Side-chain replacements in a minibinder against an SCP2 domain-containing protein

The target is an SCP2 domain-containing protein from Alphaproteobacteria.

Target sequence: MTFEDLSPQQLLSALATYLEKEVSGASPIGAILKFEYPDGGWLVIDGTGSTNRISQKDEDADCVVSLPLETHAQMLRFELDQTTAFREGRMRIKGNIAVALRLAPLISKAFRIPGEDA

Starting minibinder sequence: SEERRRLQEEIPRLADQYFDKREEIWKEYRRNGGSKEALREALKENDEKYVALIDKVLEELAAQ

Predicted structure:
């Protein structure tokens, strides 16, 4: 089973859990970053407090990154370069792009679903 | 002011350099067949560098 076998809801939930693990112990990004998915749903990283907090609610954000959910999973698995996704029009960024850049160095492990590499 | 404008223009320049450098790192990885672990480390080092550069510009802007 790979992440492509998951329903959009299952994949969104898996990404939310993964991102929370990656950012919860990290330095706050100092702003609100929202990922917006065409298939529905959001992941919001609220880094304005003492920690980074993840939610799936549609909120106002300092930076909004729009991309397909599967594209985001590929990037977090280190299978697709961010520059390629951006140049191919698969990813759009609105707002303060510096906010989006603050997330990247917090990601240390590739995204995996439970049982993928069992 | 001229200083504020110059600092504001530096953010998109740094972002462009950041993406160009990531592309170079990926090209080297694909060309040489290196390990994914080495790719992750190179990307992380580059990410940290540019975040620090951008944070410095933002601090200078806040002081204007």
């Amino acid at each position: 089973m790979t992440f492509e076998d998951l329903s959009p809801q299952q994949l969104l939930s898996a990404l939310a859990t993964y991102l929370e693990k990656e950012v919860s112990g990290a330095s706050p990004i100092g702003a609100i970053l929202k990922f917006e998915y065409p298939d529905g749903g959001w992941l919001v990283i609220d880094g304005t407090g003492s920690t980074n907090r993840i939610s799936q609610k549609d909120e106002d954000a300092d930076c909004v990154v729009s991309l397909p959910l599967e594209t985001h999973a590929q990037m977090l698995r280190f299978e697709l370069d961010q520059t390629t996704a951006f140049r191919e029009g698969r990813m759009r960024i609105k707002g303060n792009i510096a906010v989006a850049l603050r997330l990247a160095p917090l990601i240390s492990k590739a995204f995996r679903i439970p049982g993928e590499d069992a | 002011s001229e200083e504020r404008r110059r600092l504001q223009e530096e953010i998109p320049r740094l972002a462009d350099q950041y993406f160009d450098k990531r592309e170079e790192i990926w090209k080297e990885y694909r060309r040489n067949g290196g390990s994914k672990e080495a790719l992750r480390e190179a990307l992380k080092e580059n990410d940290e560098k540019y975040v620090a550069l951008i944070d410095k510009v933002l601090e200078e802007l806040a002081a204007q």

All structures and effects on binding are computed predictions, presumably reasonable, and none has been measured.

Design 1. The binder replacement Glu48Phe, in helix 2, leaves predicted binding essentially unchanged. Phenylalanine rests against target Pro105 as the glutamate does, while binder Lys44 loses its hydrogen bond to the backbone of that proline. The aromatic ring finds no new partner, and the starting design remains the incumbent.

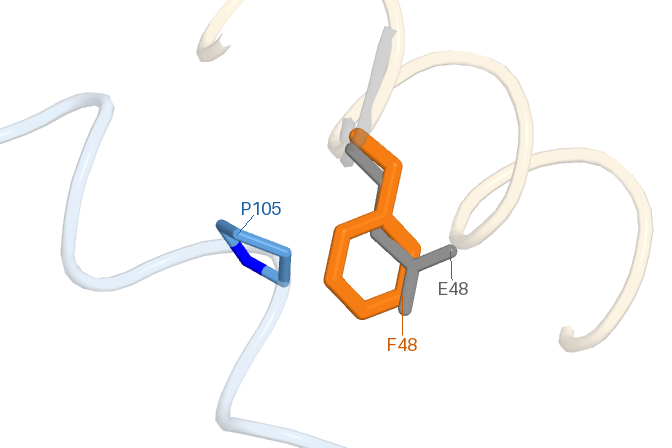
Glu48Phe beside target Pro105, with the old side chain in gray, the new one in orange and the target in blue. Each close-up shows one of several predicted models, with close polar atoms joined by dashes; a bond that most other predictions lack is treated as absent in the text.

Design 2. With Glu48Lys, the modelled interface neither improves nor deteriorates. The lysine only grazes target Pro105, and the hydrogen bond from binder Lys44 is again lost. Tolerance of a charge reversal suggests that the charge at position 48 matters little. The replacement is not kept.

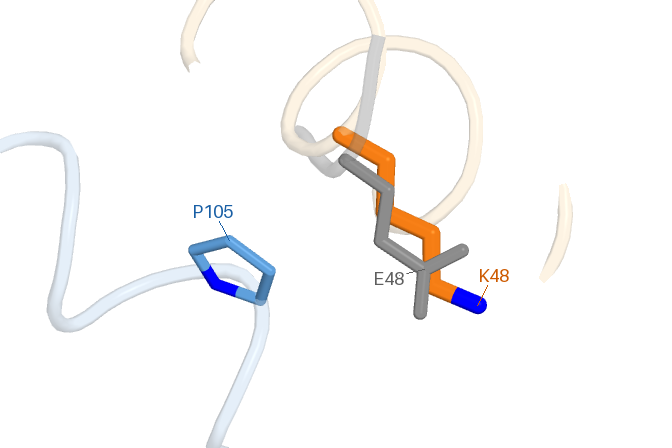
Glu48Lys, shown with target Pro105.

Design 3. Glu23Met and Ile54Val together are predicted to bind about as tightly as the incumbent. In helix 1, methionine preserves the contact with target Thr83 but, being uncharged, gives up the salt bridge to target Arg87. In helix 2, valine settles against target Ala98, whereas isoleucine only brushes Ala98 and Leu101. The two effects may be small or may cancel, and neither replacement is retained here.

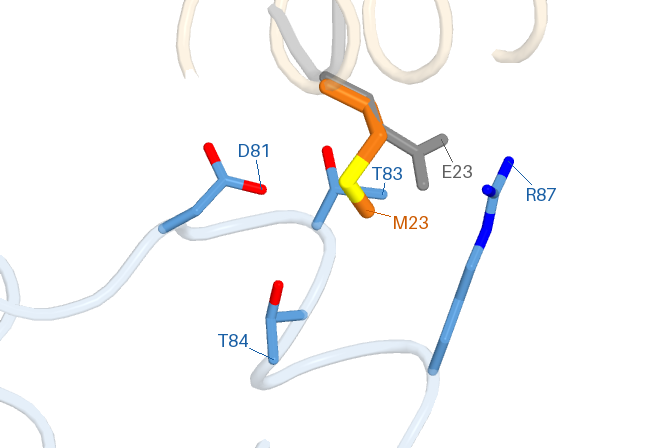
Glu23Met among target Asp81, Thr83, Thr84 and Arg87.

Design 4. Lys44His, in helix 2, is predicted to stabilize the complex. Histidine maintains the hydrogen bond to the backbone of target Pro105 and also lies against that residue. A compact imidazole offers both a hydrogen-bond donor and a flat face, which plausibly suits a proline better than a flexible lysine does. This design becomes the incumbent.

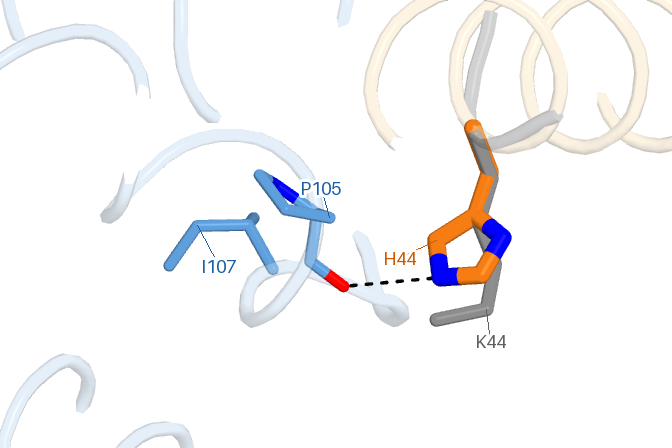
Lys44His next to target Pro105 and Ile107.

Design 5. Arg22His, in helix 1, makes no appreciable difference to predicted stability. In the incumbent, the arginine both touches and hydrogen-bonds to target Gln82. Histidine keeps the contact without the bond, and binder Trp26 loses its hydrogen bond to target Asp81. Neither bond appears decisive in this setting, and Arg22 stays.

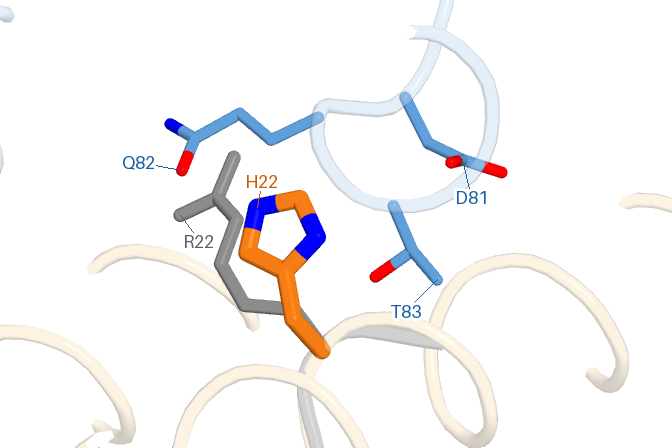
Arg22His with target Asp81, Gln82 and Thr83.

Design 6. After Glu48Gln, the modelled interface is much as before. Both side chains make only marginal contact with target Pro105, so removing the charge disturbs little. This agrees with the phenylalanine and lysine results at the same position, and the incumbent stands.

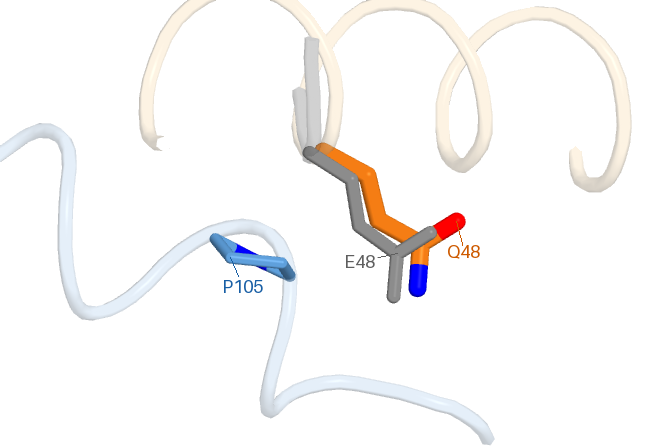
Glu48Gln near target Pro105.

Design 7. His44Asn combined with Leu58Gln, both in helix 2, is predicted to destabilize the complex severely. No reliable binding arrangement emerges, so only the former contacts can be examined. His44 hydrogen-bonds to and lies against target Pro105, whereas Leu58 only skims target Ala98 and Arg102. Losing the histidine ring is a plausible cause, but the effects of the two replacements cannot be separated. Both are discarded.

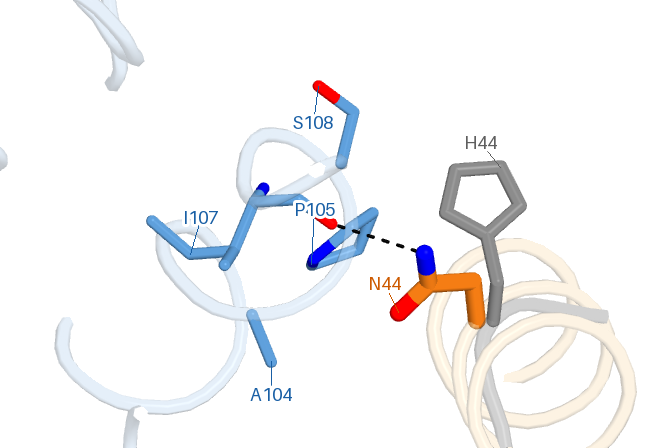
His44Asn, shown with target Ala104, Pro105, Ile107 and Ser108.

Design 8. The binder carrying Glu23Ala and Ile54Val is predicted to bind more tightly. Alanine still touches target Thr83, although the salt bridge to target Arg87 disappears, and valine again makes firmer contact with target Ala98 than isoleucine does. That salt bridge therefore seems dispensable. Design 3 shows the same contact changes without a gain, so the contacts do not explain the difference, which could lie in the smaller residue at position 23 or in the presence of His44. Both replacements pass into the incumbent.

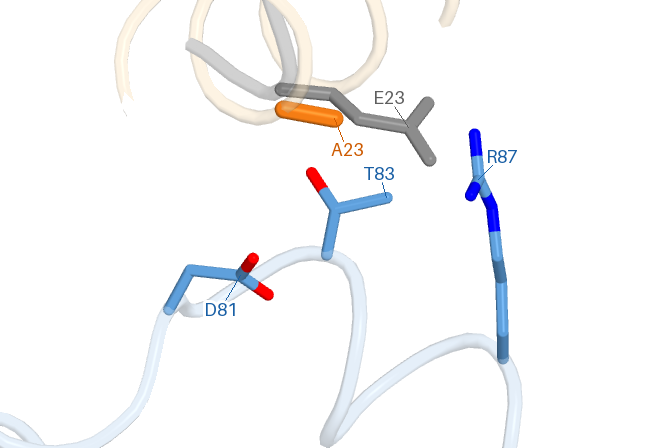
Glu23Ala with target Asp81, Thr83 and Arg87.

Design 9. Lys21Arg, in helix 1, has no evident effect on predicted binding. Neither side chain makes a persistent contact with the target, and the exchange conserves the positive charge, so there is little for the interface to respond to. Lys21 is retained.

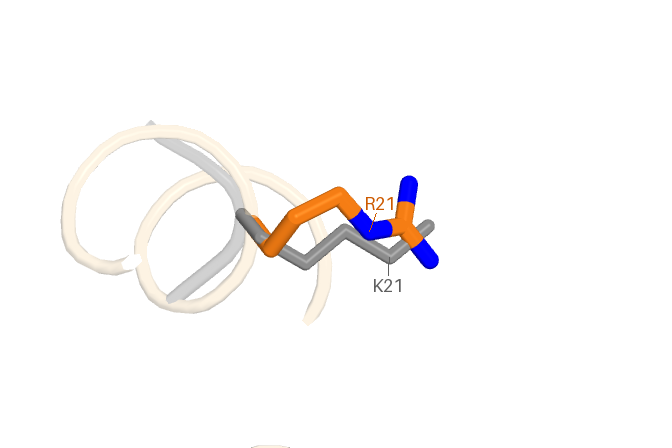
Lys21Arg, with no target residue near enough to be drawn.

Design 10. With Ala15Asp, in helix 1, the modelled interface deteriorates sharply. The alanine methyl group sits against target Ile97, whereas the aspartate variant cannot be placed on the target with confidence. A likely reason is that the short side chain holds a carboxylate against a hydrocarbon surface, where it would shed water without gaining a polar partner. The replacement is rejected.

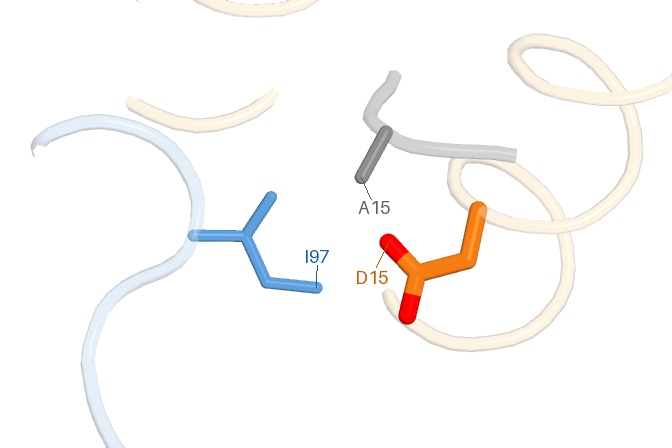
Ala15Asp beside target Ile97.

Design 11. Pairing Ala15Lys with Leu58Asp leaves the predicted stability of the complex about level. Lysine maintains the contact with target Ile97, perhaps because, unlike aspartate, it can offer methylene groups while holding its charge farther away. Asp58 exchanges the leucine's faint contact with target Ala98 for a salt bridge to target Arg102, and binder Phe19 gains a contact with target Phe86. These additions bring no net benefit, and the incumbent is unchanged.

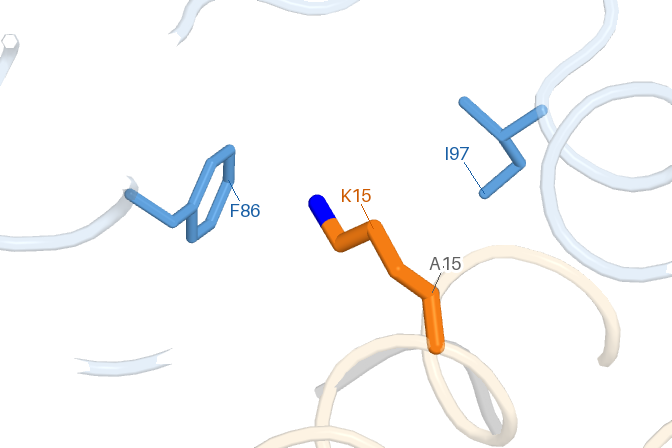
Ala15Lys with target Phe86 and Ile97.

Design 12. Tyr18Lys and Ala23Pro, both in helix 1, give a design that is predicted to bind far more weakly. It has no dependable docked structure. In the incumbent, Tyr18 covers target Leu101 and Ala23 meets target Thr83. Lysine removes an aromatic surface from a hydrophobic contact, while proline lacks the amide hydrogen needed within a helix and may distort it. Either could account for the loss, and neither is kept.

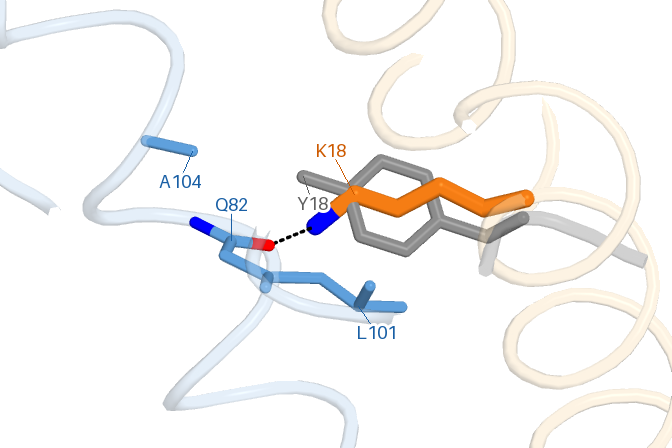
Tyr18Lys among target Gln82, Leu101 and Ala104.

Design 13. The adjacent helix 2 replacements Asp47Val and Glu48Gly are predicted to destabilize the complex greatly, leaving the binder's placement uncertain. Beforehand, Asp47 lies against target Ala104 and Pro105, and Glu48 scarcely reaches that proline. Glycine and β-branched valine are both relatively poor helix formers, so together they may weaken the helix. The tolerance seen earlier at position 48 need not extend to glycine, and the responsible replacement is not identified. The incumbent is retained.

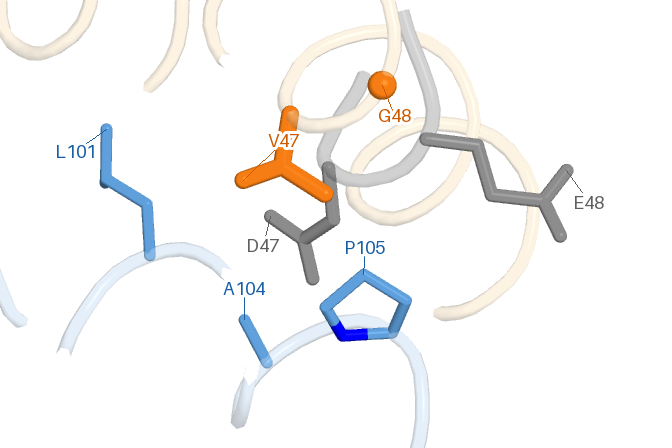
Asp47Val and Glu48Gly with target Leu101, Ala104 and Pro105.

Design 14. With Ala23His, the modelled interface improves. Histidine preserves the contact with target Thr83 and adds a hydrogen bond to target Asp81. Glutamate, methionine and alanine at this position all touch the threonine, but none has a side-chain donor for the aspartate, so the new bond is the likely source of the gain. His23 is carried forward in the new incumbent.

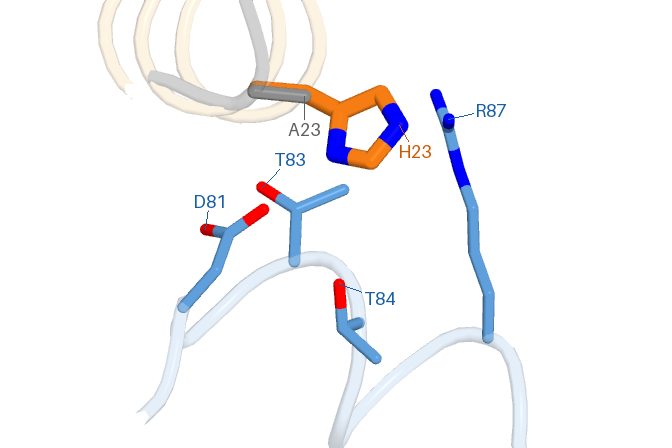
Ala23His among target Asp81, Thr83, Thr84 and Arg87.

Design 15. Arg22Tyr together with Asp47Met is predicted to weaken binding markedly. Tyrosine rests on target Gln82, where the arginine now makes only glancing contact with target Asp81, Gln82 and Thr83. Methionine retains the aspartate's contacts with target Ala104 and Pro105. Elsewhere, binder Tyr18 gains a hydrogen bond to target Gln82, and binder Phe19 and Val51 gain contacts with target Phe86 and Leu101, respectively. These added contacts do not explain the loss. Both replacements are dropped.

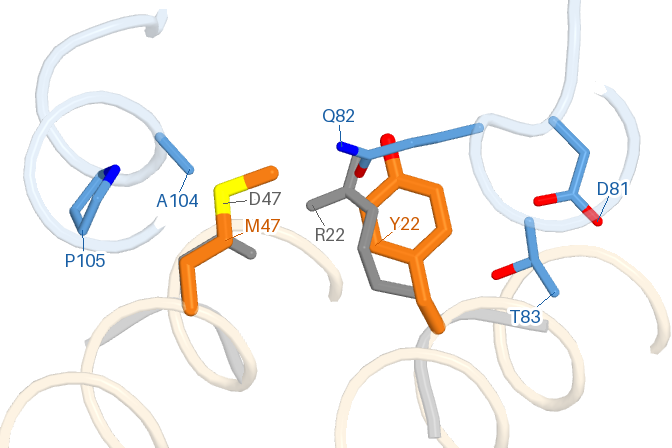
Arg22Tyr and Asp47Met with target Asp81, Gln82, Thr83, Ala104 and Pro105.

Design 16. Arg22His together with Val51Ala is predicted to stabilize the complex substantially. In place of the loosely engaged arginine, histidine lies against target Gln82 and hydrogen-bonds to its backbone. In helix 2, alanine keeps the valine's contact with target Pro105 but relinquishes target Arg102. Binder Phe19 now reaches target Phe86 and Met91, and binder His44 reaches target Ser108. The smaller residue at position 51 may let the helices settle closer to the target. Arg22His alone is neutral in design 5, but on a different incumbent, so neither replacement can be given sole credit. Both are kept.

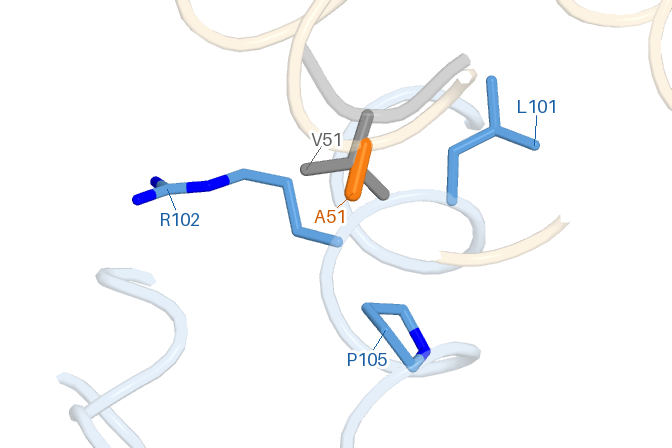
Val51Ala beside target Leu101, Arg102 and Pro105.

Design 16 is the best overall. It differs from the starting binder by Arg22His, Glu23His, Lys44His, Val51Ala and Ile54Val, and it is predicted to bind far more tightly, with a confidently modelled interface.

Final minibinder sequence: SEERRRLQEEIPRLADQYFDKHHEIWKEYRRNGGSKEALREALHENDEKYAALVDKVLEELAAQ

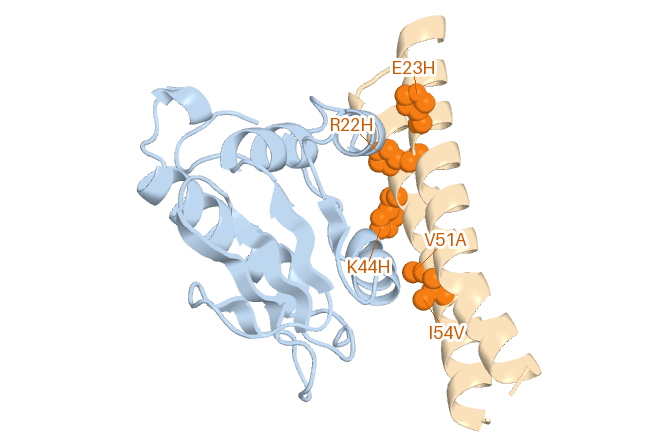
The whole final complex, with the target in pale blue, the binder in pale orange and the side chains that differ from the start as orange spheres.

Against this target, the predictions favor a binder whose first helix presents nonpolar and aromatic side chains. Binder Ile11, Ala15 and Tyr18 meet target Ala98, Ile97 and Leu101, respectively. Binder Phe19 sits among target Gln82, Thr83, Phe86, Met91 and Ile93, and binder Trp26 spans the target loop from Phe78 to Asp81. Binder Lys36, Arg40 and Leu43 also gather around target Phe78, while binder Asp20 and Asp55 form salt bridges with target Arg87 and Arg102. Most of these positions are never varied, so their importance is inferred from contacts alone.

Around this core, the predictions favor histidine at binder positions 22 and 23, where it combines close contact with hydrogen bonds to the target's Gln82 backbone and Asp81, and at position 44, where it rests on target Pro105 and Ser108. Small nonpolar residues suit positions 51 and 54, facing target Pro105 and Ala98, although each is favored only as part of a pair. Positions 21 and 48 accept the single replacements tried without benefit.

The predictions disfavor aspartate at position 15, beside target Ile97. They also disfavor the pairs that put proline or glycine into a helix, remove the ring at position 18 or 44, or replace Asp47 with a hydrophobic residue, though the individual causes remain unresolved. Extra contacts or salt bridges do not by themselves ensure tighter predicted binding.